# Nanobody design review: an Elysia marginata protein kinase

Target, a non-specific serine/threonine protein kinase from Elysia marginata (possibly a single domain): MCDAYFAYSMPWYPGGDLTTVLRGDHPMDTATILVCMIEVAFAVEYLHERCLVHLDIKLENVFLDGAGHAHLGDLGLLQHVTTESRTLLARDLGGTYDYLGPERFQAGPLDRVDPFKCDVYALGVMCWVLVSKDETGVNVDYQGRMRAATGLRMSLRSALDQMLAPNPAQRPTASKVVELFLIASVV

Starting nanobody (VHH): QVQLVESGGGLVQAGGSLRLSCAASGFTGGYVEYWWYRQAPGKEREWVAAIRNDGSKTWYADSVKGRFTISRDNAKNTVYLQMNSLKPEDTAVYYCNVLVYTRGSGGQEYWGQGTQVTVSA

Folding the sequences together gives this model.
């Protein structure tokens, strides 16, 4: 019969989105946040392995089911990126500008970006906001804020440092993010 | 409710100058990126100049570099295109393109109606 699948089929999520968790009466501890982030990272890895990019990863697009599992939603903006191009024009990046890396804001009119690394950056911002309760903003140096923070587990700090790197080429792949988050969750 | 008002086009002889302006209104707060495009008869619209939202960096198409200057007046939400040493090849409809975004949102793109620039030999 049926196997587990990447679930798009739920029309309503009783747990709301992750902004609800962040501001709600039932705060999540770090271990639970990391489990949610691992689940989102798996979803991003799944897309990237199929040459799909999400381009609007943010708290508002992650939904919790009745069992507390995280689902990446808002797949209407998905783009297939061919192996030949593997880039998009920086100006064509949609989604929420608070989650875009400096390559969007430093880009000239004809510059192209690696959208897989844009997704990784956005995931890093989301994780940072969940653990720090920082507010998002346009063209913020999140890596700098993360490096200045105290009390963050060393393994999580290491993961976020890579994901939030201003240089997209230094950011890990989604597969590596899954590995880094799994390591962070054990300690 | 975002409105773009372009002005400054007209007829000028080769070697002359024109200053185009694009005034943007109808948005509250946020960040604004201004780009100038042009479209000559029978040709595709092409990018001409752009200015970063903080004003600290400008870009120009090779065909206009050294002759055109983009600038902005943040107090008036207005961008300018100073066009010097105009050539007949610069004859086109010039369009202001504005991308507006705020904290917590995606960008919204707006185009002006265009202003005609005609450079006679």
């Amino acid at each position: 019969m049926c196997d587990a699948y990447f679930a798009y089929s739920m029309p309503w999520y009783p747990g709301g989105d992750l902004t609800t968790v962040l501001r709600g009466d039932h705060p999540m501890d770090t271990a639970t946040i990391l489990v949610c982030m691992i689940e989102v990272a798996f979803a991003v890895e799944y897309l990237h392995e199929r040459c799909l990019v999400h381009l609007d990863i943010k708290l508002e697009n992650v939904f919790l089911d009745g069992a507390g599992h995280a689902h990446l939603g808002d797949l209407g903006l998905l783009q297939h990126v061919t192996t030949e191009s593997r880039t998009l024009l920086a100006r064509d990046l949609g989604g929420t500008y608070d989650y875009l890396g400096p390559e969007r804001f430093q880009a000239g009119p004809l510059d192209r970006v690696d959208p897989f690394k844009c997704d990784v950056y956005a995931l890093g911002v989301m994780c940072w906001v969940l653990v720090s309760k920082d507010e998002t903003g346009v063209n913020v140096d999140y890596q700098g804020r993360m490096r200045a923070a105290t009390g963050l587990r060393m393994s999580l700090r290491s993961a976020l440092d890579q994901m939030l790197a201003p240089n997209p080429a230094q950011r890990p792949t989604a597969s590596k993010v899954v590995e880094l988050f799994l390591i962070a969750s054990v300690v | 409710q975002v409105q773009l008002v372009e002005s400054g086009g007209g007829l000028v002889q080769a070697g002359g100058s024109l200053r185009l302006s694009c005034a943007a209104s109808g948005f509250t707060g946020g960040y604004v990126e201004y780009w100038w495009y042009r479209q000559a008869p029978g040709k595709e619209r092409e990018w001409v100049a752009a200015i970063r939202n903080d004003g600290s960096k400008t870009w120009y198409a090779d065909s206009v570099k050294g002759r055109f200057t983009i600038s902005r007046d943040n107090a008036k939400n207005t961008v300018y295109l100073q066009m010097n040493s105009l050539k007949p090849e610069d004859t086109a409809v010039y369009y202001c393109n504005v991308l507006v975004y705020t904290r917590g949102s995606g960008g919204q793109e707006y185009w002006g109606q265009g202003t005609q620039v005609t450079v006679s030999a």

All structures and binding outcomes here were predicted by a model, and none was measured. Residues are numbered sequentially along each chain, without an antibody scheme.

At one end of the site, binder W35, W47 and W59 gathered around target P109, while binder E33 formed salt bridges with target R91 and R104. CDR3 lay across target Y97, D98 and F105 and reached the target's E135–V138 stretch. Each candidate was made from the best design so far, called the parent.

## The CDR3 tip and the edge of CDR2

The first candidate combined V32->L in CDR1 with G106->R in CDR3. The valine had no stable target contact, and the glycine only grazed target G95, T96 and Y97. The pair was predicted to be neutral and was not kept. The arginine rested against target L77, and binder Y31, R52 and Y101 gained contacts. These gains may have been offset by the loss of the binder's salt bridge to target R91 and its backbone hydrogen bond to target Y97.

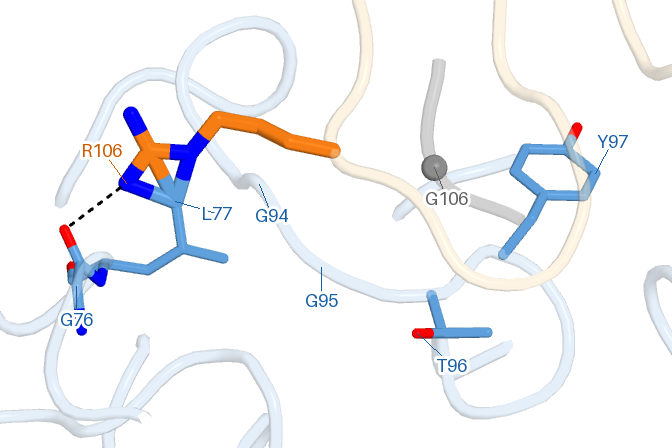
G106->R near target L77 and G94–Y97, with the old residue in gray, the new in orange and the target's residues in blue. Throughout, dashed lines are the polar contacts of just the one model drawn; the text counts only contacts that most of the models share.

D54->L changed a CDR2 aspartate that made no lasting contact with the target. By the model, this candidate was far less likely to bind, and it could not be placed reliably. The parent's contacts did not explain the loss.

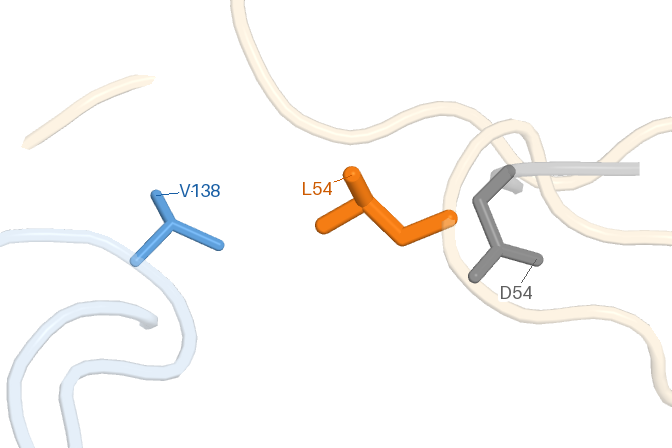
D54->L, shown with target V138.

Next, G106->R was paired with S105->E. The serine had shared a backbone hydrogen bond with target Y97, beside the glycine's light contacts. Predicted binding was about unchanged, so the parent stayed. The arginine formed salt bridges with target D56 and D74, but the glutamate only brushed target T96 and Y97, and binder E33 lost its bridge to target R91. A useful charge pairing may have been cancelled by these losses.

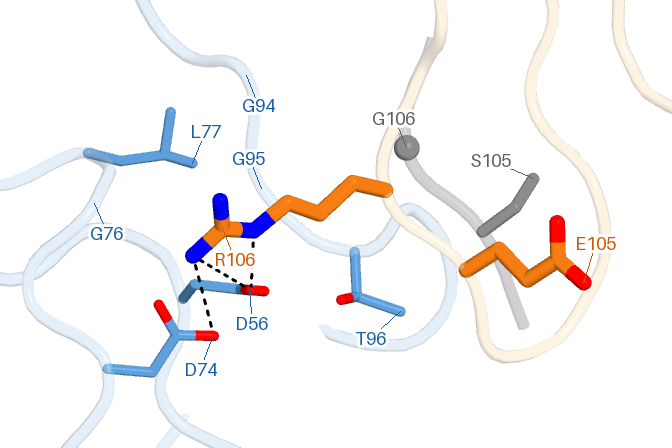
G106->R and S105->E beside target D56, D74, L77, G95 and T96.

Another candidate joined S105->E, at the serine bonded to target Y97, with V32->L and V100->L, at valines lacking steady target contacts. The combination was predicted to be strongly deleterious and gave no dependable pose. V100->L was the only edit not already seen in a neutral candidate, which made it a suspect, but it was never tested alone.

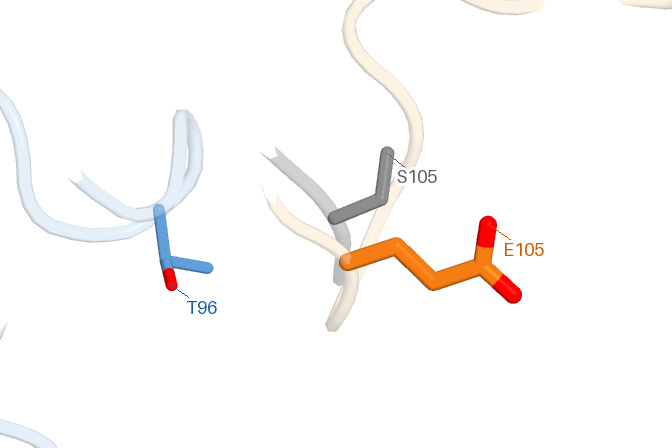
S105->E next to target T96.

R103->Y replaced a CDR3 arginine that formed a salt bridge with target E135 and a hydrogen bond to the backbone of target T136. The model found binding much less likely and settled on no clear pose. Tyrosine could not have kept the salt bridge, though the trouble may instead have been fitting a bulky ring into this part of the loop.

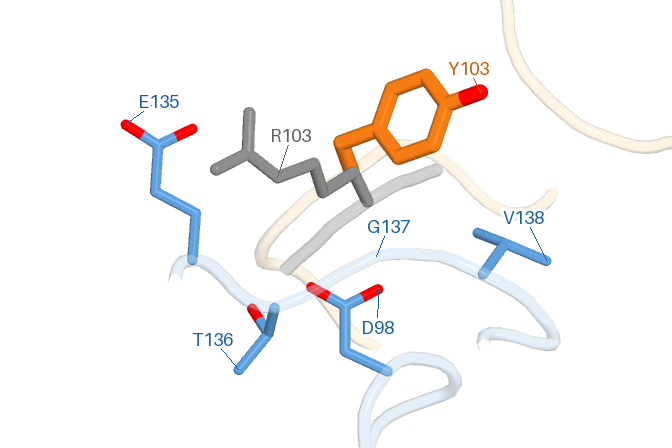
R103->Y with target D98 and E135–V138.

S105->N was a single edit at the serine whose backbone paired with target Y97. It was predicted to be deleterious, and no reliable complex emerged. Since the original bond involved only backbone atoms, asparagine may have acted indirectly, by favoring a different loop shape.

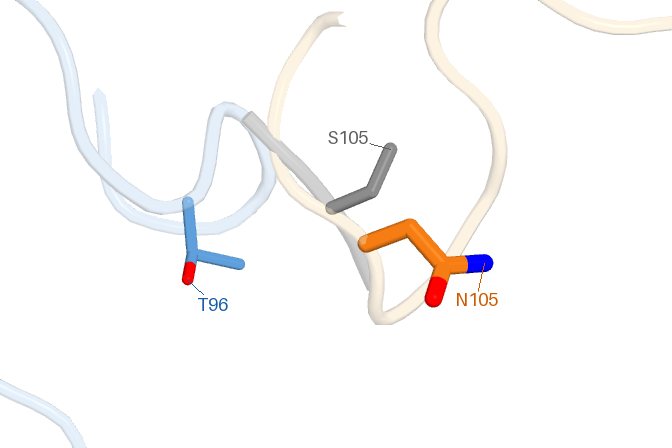
S105->N next to target T96.

The same serine was edited in a candidate carrying S105->E and G55->D, the latter at a CDR2 glycine with no regular target partner. This design was less likely to bind, by the model. The aspartate made no stable contact, and the glutamate only skimmed target G95, T96 and Y97. Despite some gains elsewhere, binder E33 lost its bridge to target R91 and binder Y101 left target V138. Added negative charge may have been unfavorable, but neither edit was isolated.

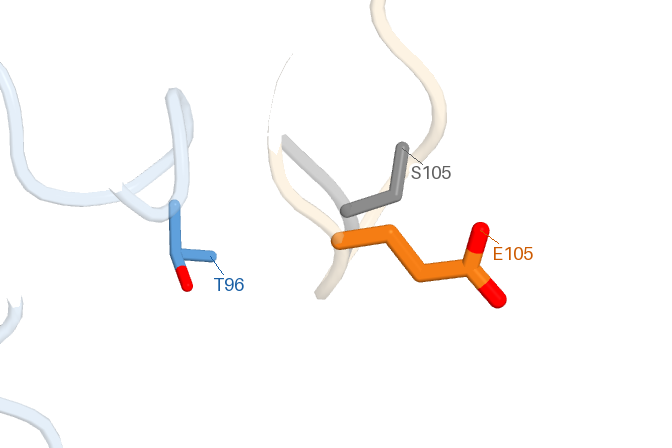
The S105->E edit, with target T96 drawn.

## The surface around target R91 and its flanking loops

N53->D, N97->G and L99->I were made together. Binder N53 had no steady partner, whereas binder N97 hydrogen-bonded to target R91 and binder L99 lay against that same arginine. The predicted effect was strongly deleterious, with no trustworthy pose, and the starting design remained the parent. Removing an amide and reshaping its hydrophobic neighbor plausibly disturbed the seat for target R91, although the CDR2 edit could also have contributed.

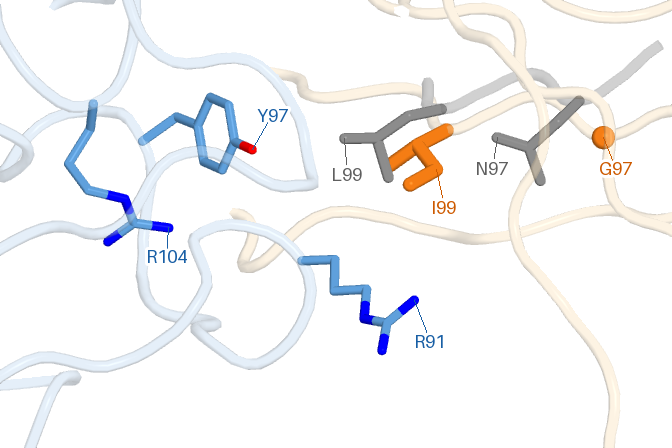
L99->I and N97->G among target R91, Y97 and R104.

The next candidate carried R52->Y, S105->K and G106->R. In the parent, binder R52 lightly touched target F105, the serine held its backbone bond to target Y97, and the glycine grazed target G95–Y97. The set was predicted to be beneficial and became the parent.

Binder Y52 hydrogen-bonded to the backbone of target A107. Binder R106 lay along target L77 and G95 and formed salt bridges with target D56 and D74, while binder K105 made only glancing contacts. Binder Y31 also gained packing against target Y97 and F105, though binder Y101 lost some of its own. The same salt bridges had appeared in the neutral candidate with glutamate at binder position 105, so the lysine, the tyrosine or both probably made the difference.

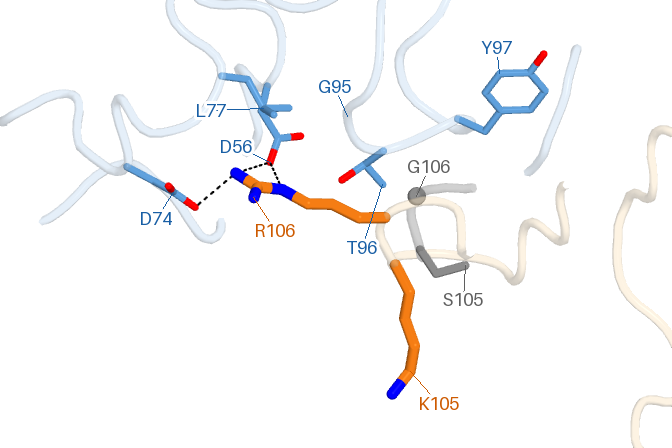
G106->R and S105->K with target D56, D74, L77 and G95–Y97.

Y31->A, L99->F and K105->M followed. The tyrosine had nestled against target Y97, F105 and V138, the leucine had met target R91, and the lysine had brushed target G95–Y97. Binding became far less likely, by the model, and the edits were dropped. Alanine kept none of the tyrosine's contacts, phenylalanine only skimmed target Y97, and methionine remained loosely engaged. Lost packing and lost positive charge were both plausible causes and could not be separated.

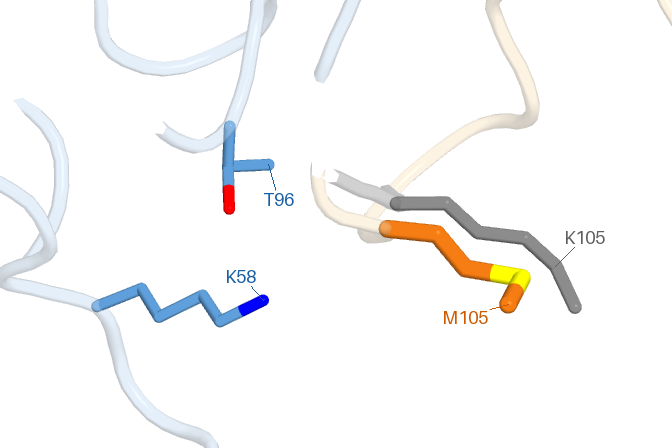
K105->M beside target K58 and T96.

## The CDR3 turn over target Y97 and D98

G104->R put a side chain on a binder glycine whose backbone hydrogen-bonded to target D98. The edit was predicted to be highly deleterious and was not retained. The backbone now bonded to target K58 instead, and binder Y52 gained a hydrogen bond to target R104. Glycine probably allowed a close approach or a backbone geometry that arginine could not reproduce.

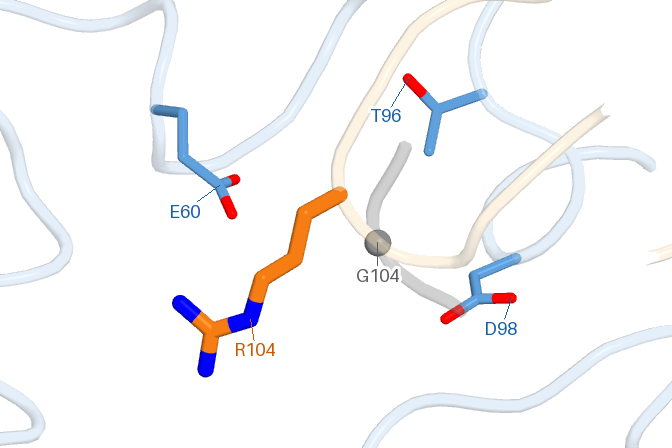
G104->R near target E60, T96 and D98.

R103->K came with G107->P. The arginine had contacted target D98, T136 and G137 and bridged to target E135, while the glycine had shared a backbone hydrogen bond with target G95. By the model, the candidate was more likely to bind, and both edits were carried forward. The lysine settled against target V138 and the proline against target G94. Binder Y101 gained packing with target L100 and F105, and binder K105 formed a backbone bond with target Y97. Proline may have stiffened the loop in a useful shape, but its share of the gain was unknown.

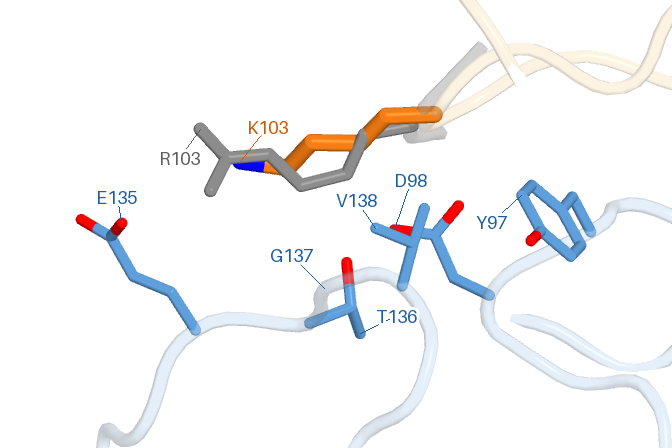
R103->K with target Y97, D98 and E135–V138.

K103->P then replaced the lysine lying against target V138. This edit was predicted to be beneficial, and the candidate took over as parent. The proline itself scarcely met target D98. Elsewhere, binder Y31 gained contact with target V138 and binder E33 hydrogen-bonded to target Y97, while binder Y37 and N97 lost their hydrogen bonds to target R91. A positive charge was evidently dispensable at binder position 103 in this background, suggesting that its main role was to shape the loop.

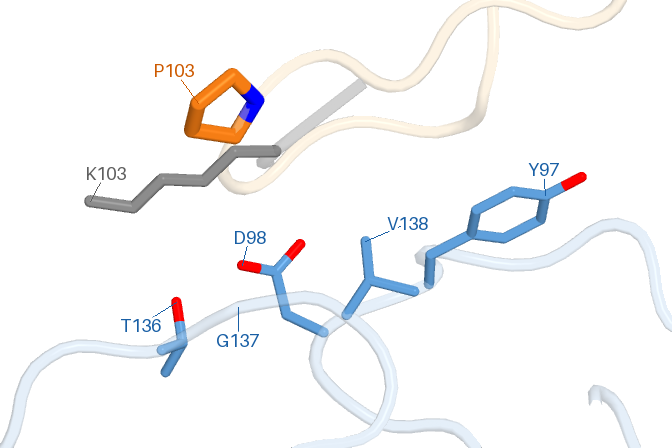
K103->P near target Y97, D98 and T136–V138.

## Charged contacts in CDR1 and CDR3

E33->N altered the CDR1 glutamate that formed a salt bridge with target R104 and both touched and hydrogen-bonded to target Y97. The model judged the candidate much less likely to bind and produced no convincing pose. Asparagine is shorter and uncharged, so it could not supply the salt bridge and probably lacked the reach for the tyrosine.

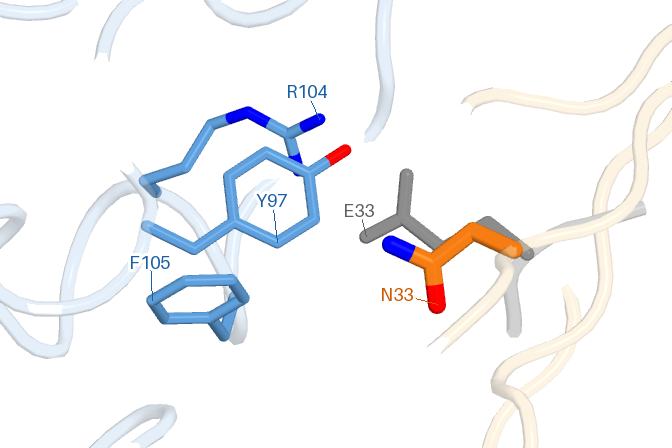
E33->N laid onto the parent's pose, with target Y97, R104 and F105.

Y34->M, T102->R and K105->E were tried as a set. Binder Y34 had no persistent target contact, the threonine grazed target D98, and the lysine lightly touched target K58 and T96–D98. Together they were predicted to be strongly deleterious. With no reliable placement to inspect, the charge reversal could not be distinguished from possible effects of the other edits on the nanobody's own structure.

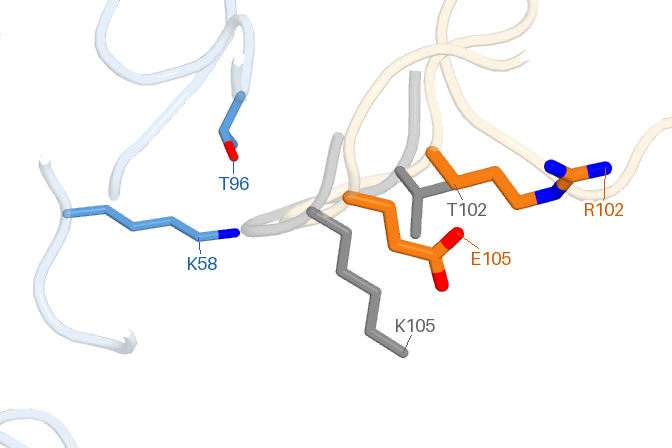
K105->E and T102->R near target K58 and T96.

A further candidate combined K105->E, at the same loosely engaged lysine, with V32->L and D54->L, both at residues without steady target partners. It was far less likely to bind, by the model. Neither leucine found a stable contact, and the glutamate brushed target T96 and Y97. Binder A50 reached target P109, but binder Y52 lost its hold on target R104 and F105. D54->L alone had already carried a large predicted penalty, so more than one edit may have contributed.

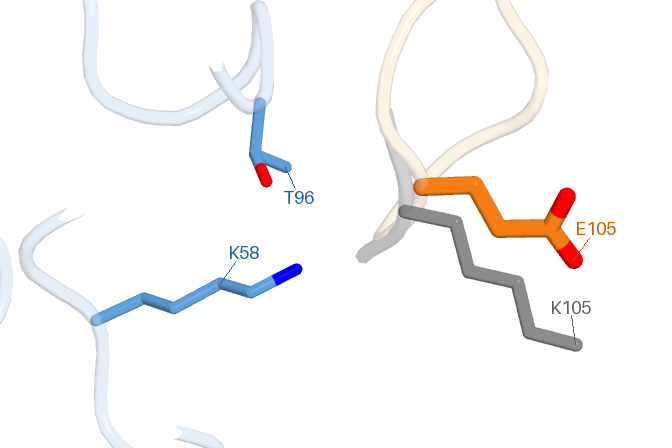
K105->E, shown with target K58 and T96.

K105->E was then made alone, replacing the lysine that skimmed target K58 and T96–D98. The prediction was strongly deleterious, and the parent was kept. The glutamate made faint contact with target K58 and T96, and no contacts changed elsewhere. Electrostatics offered a likely reason: a carboxylate here could be repelled by target D98 and the wider acidic patch, despite the nearby target K58. This edit could thus account for much of the loss in the two preceding candidates.

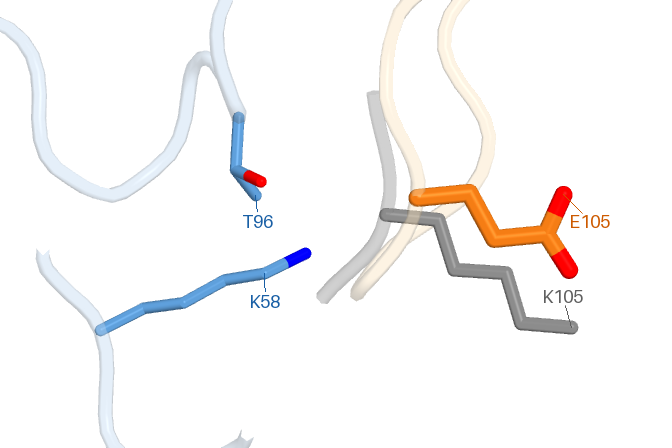
The K105->E edit beside target K58 and T96.

P103->N was paired with R106->L. The proline had only grazed target D98, whereas the arginine had lain against target L77 and G95 and bridged to target D56 and D74. Binding was much less likely, by the model, and no dependable pose was found. Leucine could not pair with the aspartates, and asparagine would have relaxed the proline's constraint on the loop. Either could have caused the loss.

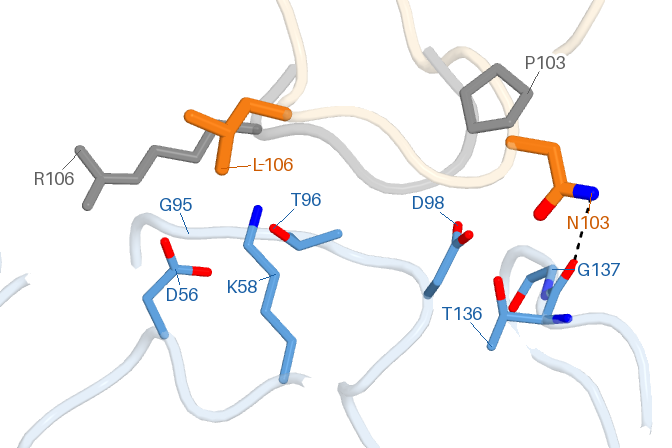
R106->L and P103->N with target D56, K58, G95, D98 and T136.

## The whole interface

The best design was the parent produced by K103->P. It differed from the start by R52->Y, R103->P, S105->K, G106->R and G107->P. By the model, it was far more likely to bind than the starting nanobody, and its interface was predicted with confidence.

Final sequence: QVQLVESGGGLVQAGGSLRLSCAASGFTGGYVEYWWYRQAPGKEREWVAAIYNDGSKTWYADSVKGRFTISRDNAKNTVYLQMNSLKPEDTAVYYCNVLVYTPGKRPQEYWGQGTQVTVSA

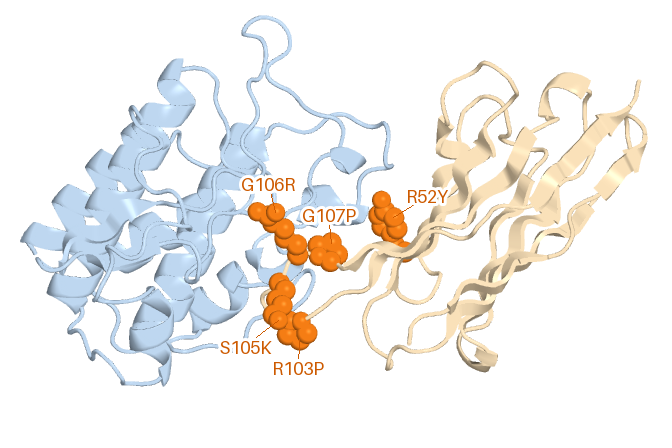
The final complex, with the target in pale blue, the binder in pale orange and side chains that differ from the start as orange spheres.

The predictions favored a binder that covered the target's nonpolar surfaces with aromatic side chains. Binder W35, W47 and W59 surrounded target P109, though none of them was varied. Binder Y31 and Y101 covered target Y97 and V138, and binder Y52 met target R104 and F105. Complementary charges accompanied this packing: a glutamate at binder position 33 for target R104, an arginine at binder position 106 for target D56 and D74, and a lysine beside it at 105. In CDR3, the model preferred glycine at 104, with its backbone bonded to target K58 and D98, and prolines at 103 and 107. The contributions of binder Y52, R106 and P107 were never isolated.

The predictions argued against an acid at binder position 105, a large side chain at 104, tyrosine at 103, a short neutral residue at 33 and leucine at 54. Combined edits also suggested preserving binder Y31, N97 and L99. Sparse contact did not make a position safe to edit, probably because local charge and loop shape mattered to predicted binding alongside direct packing.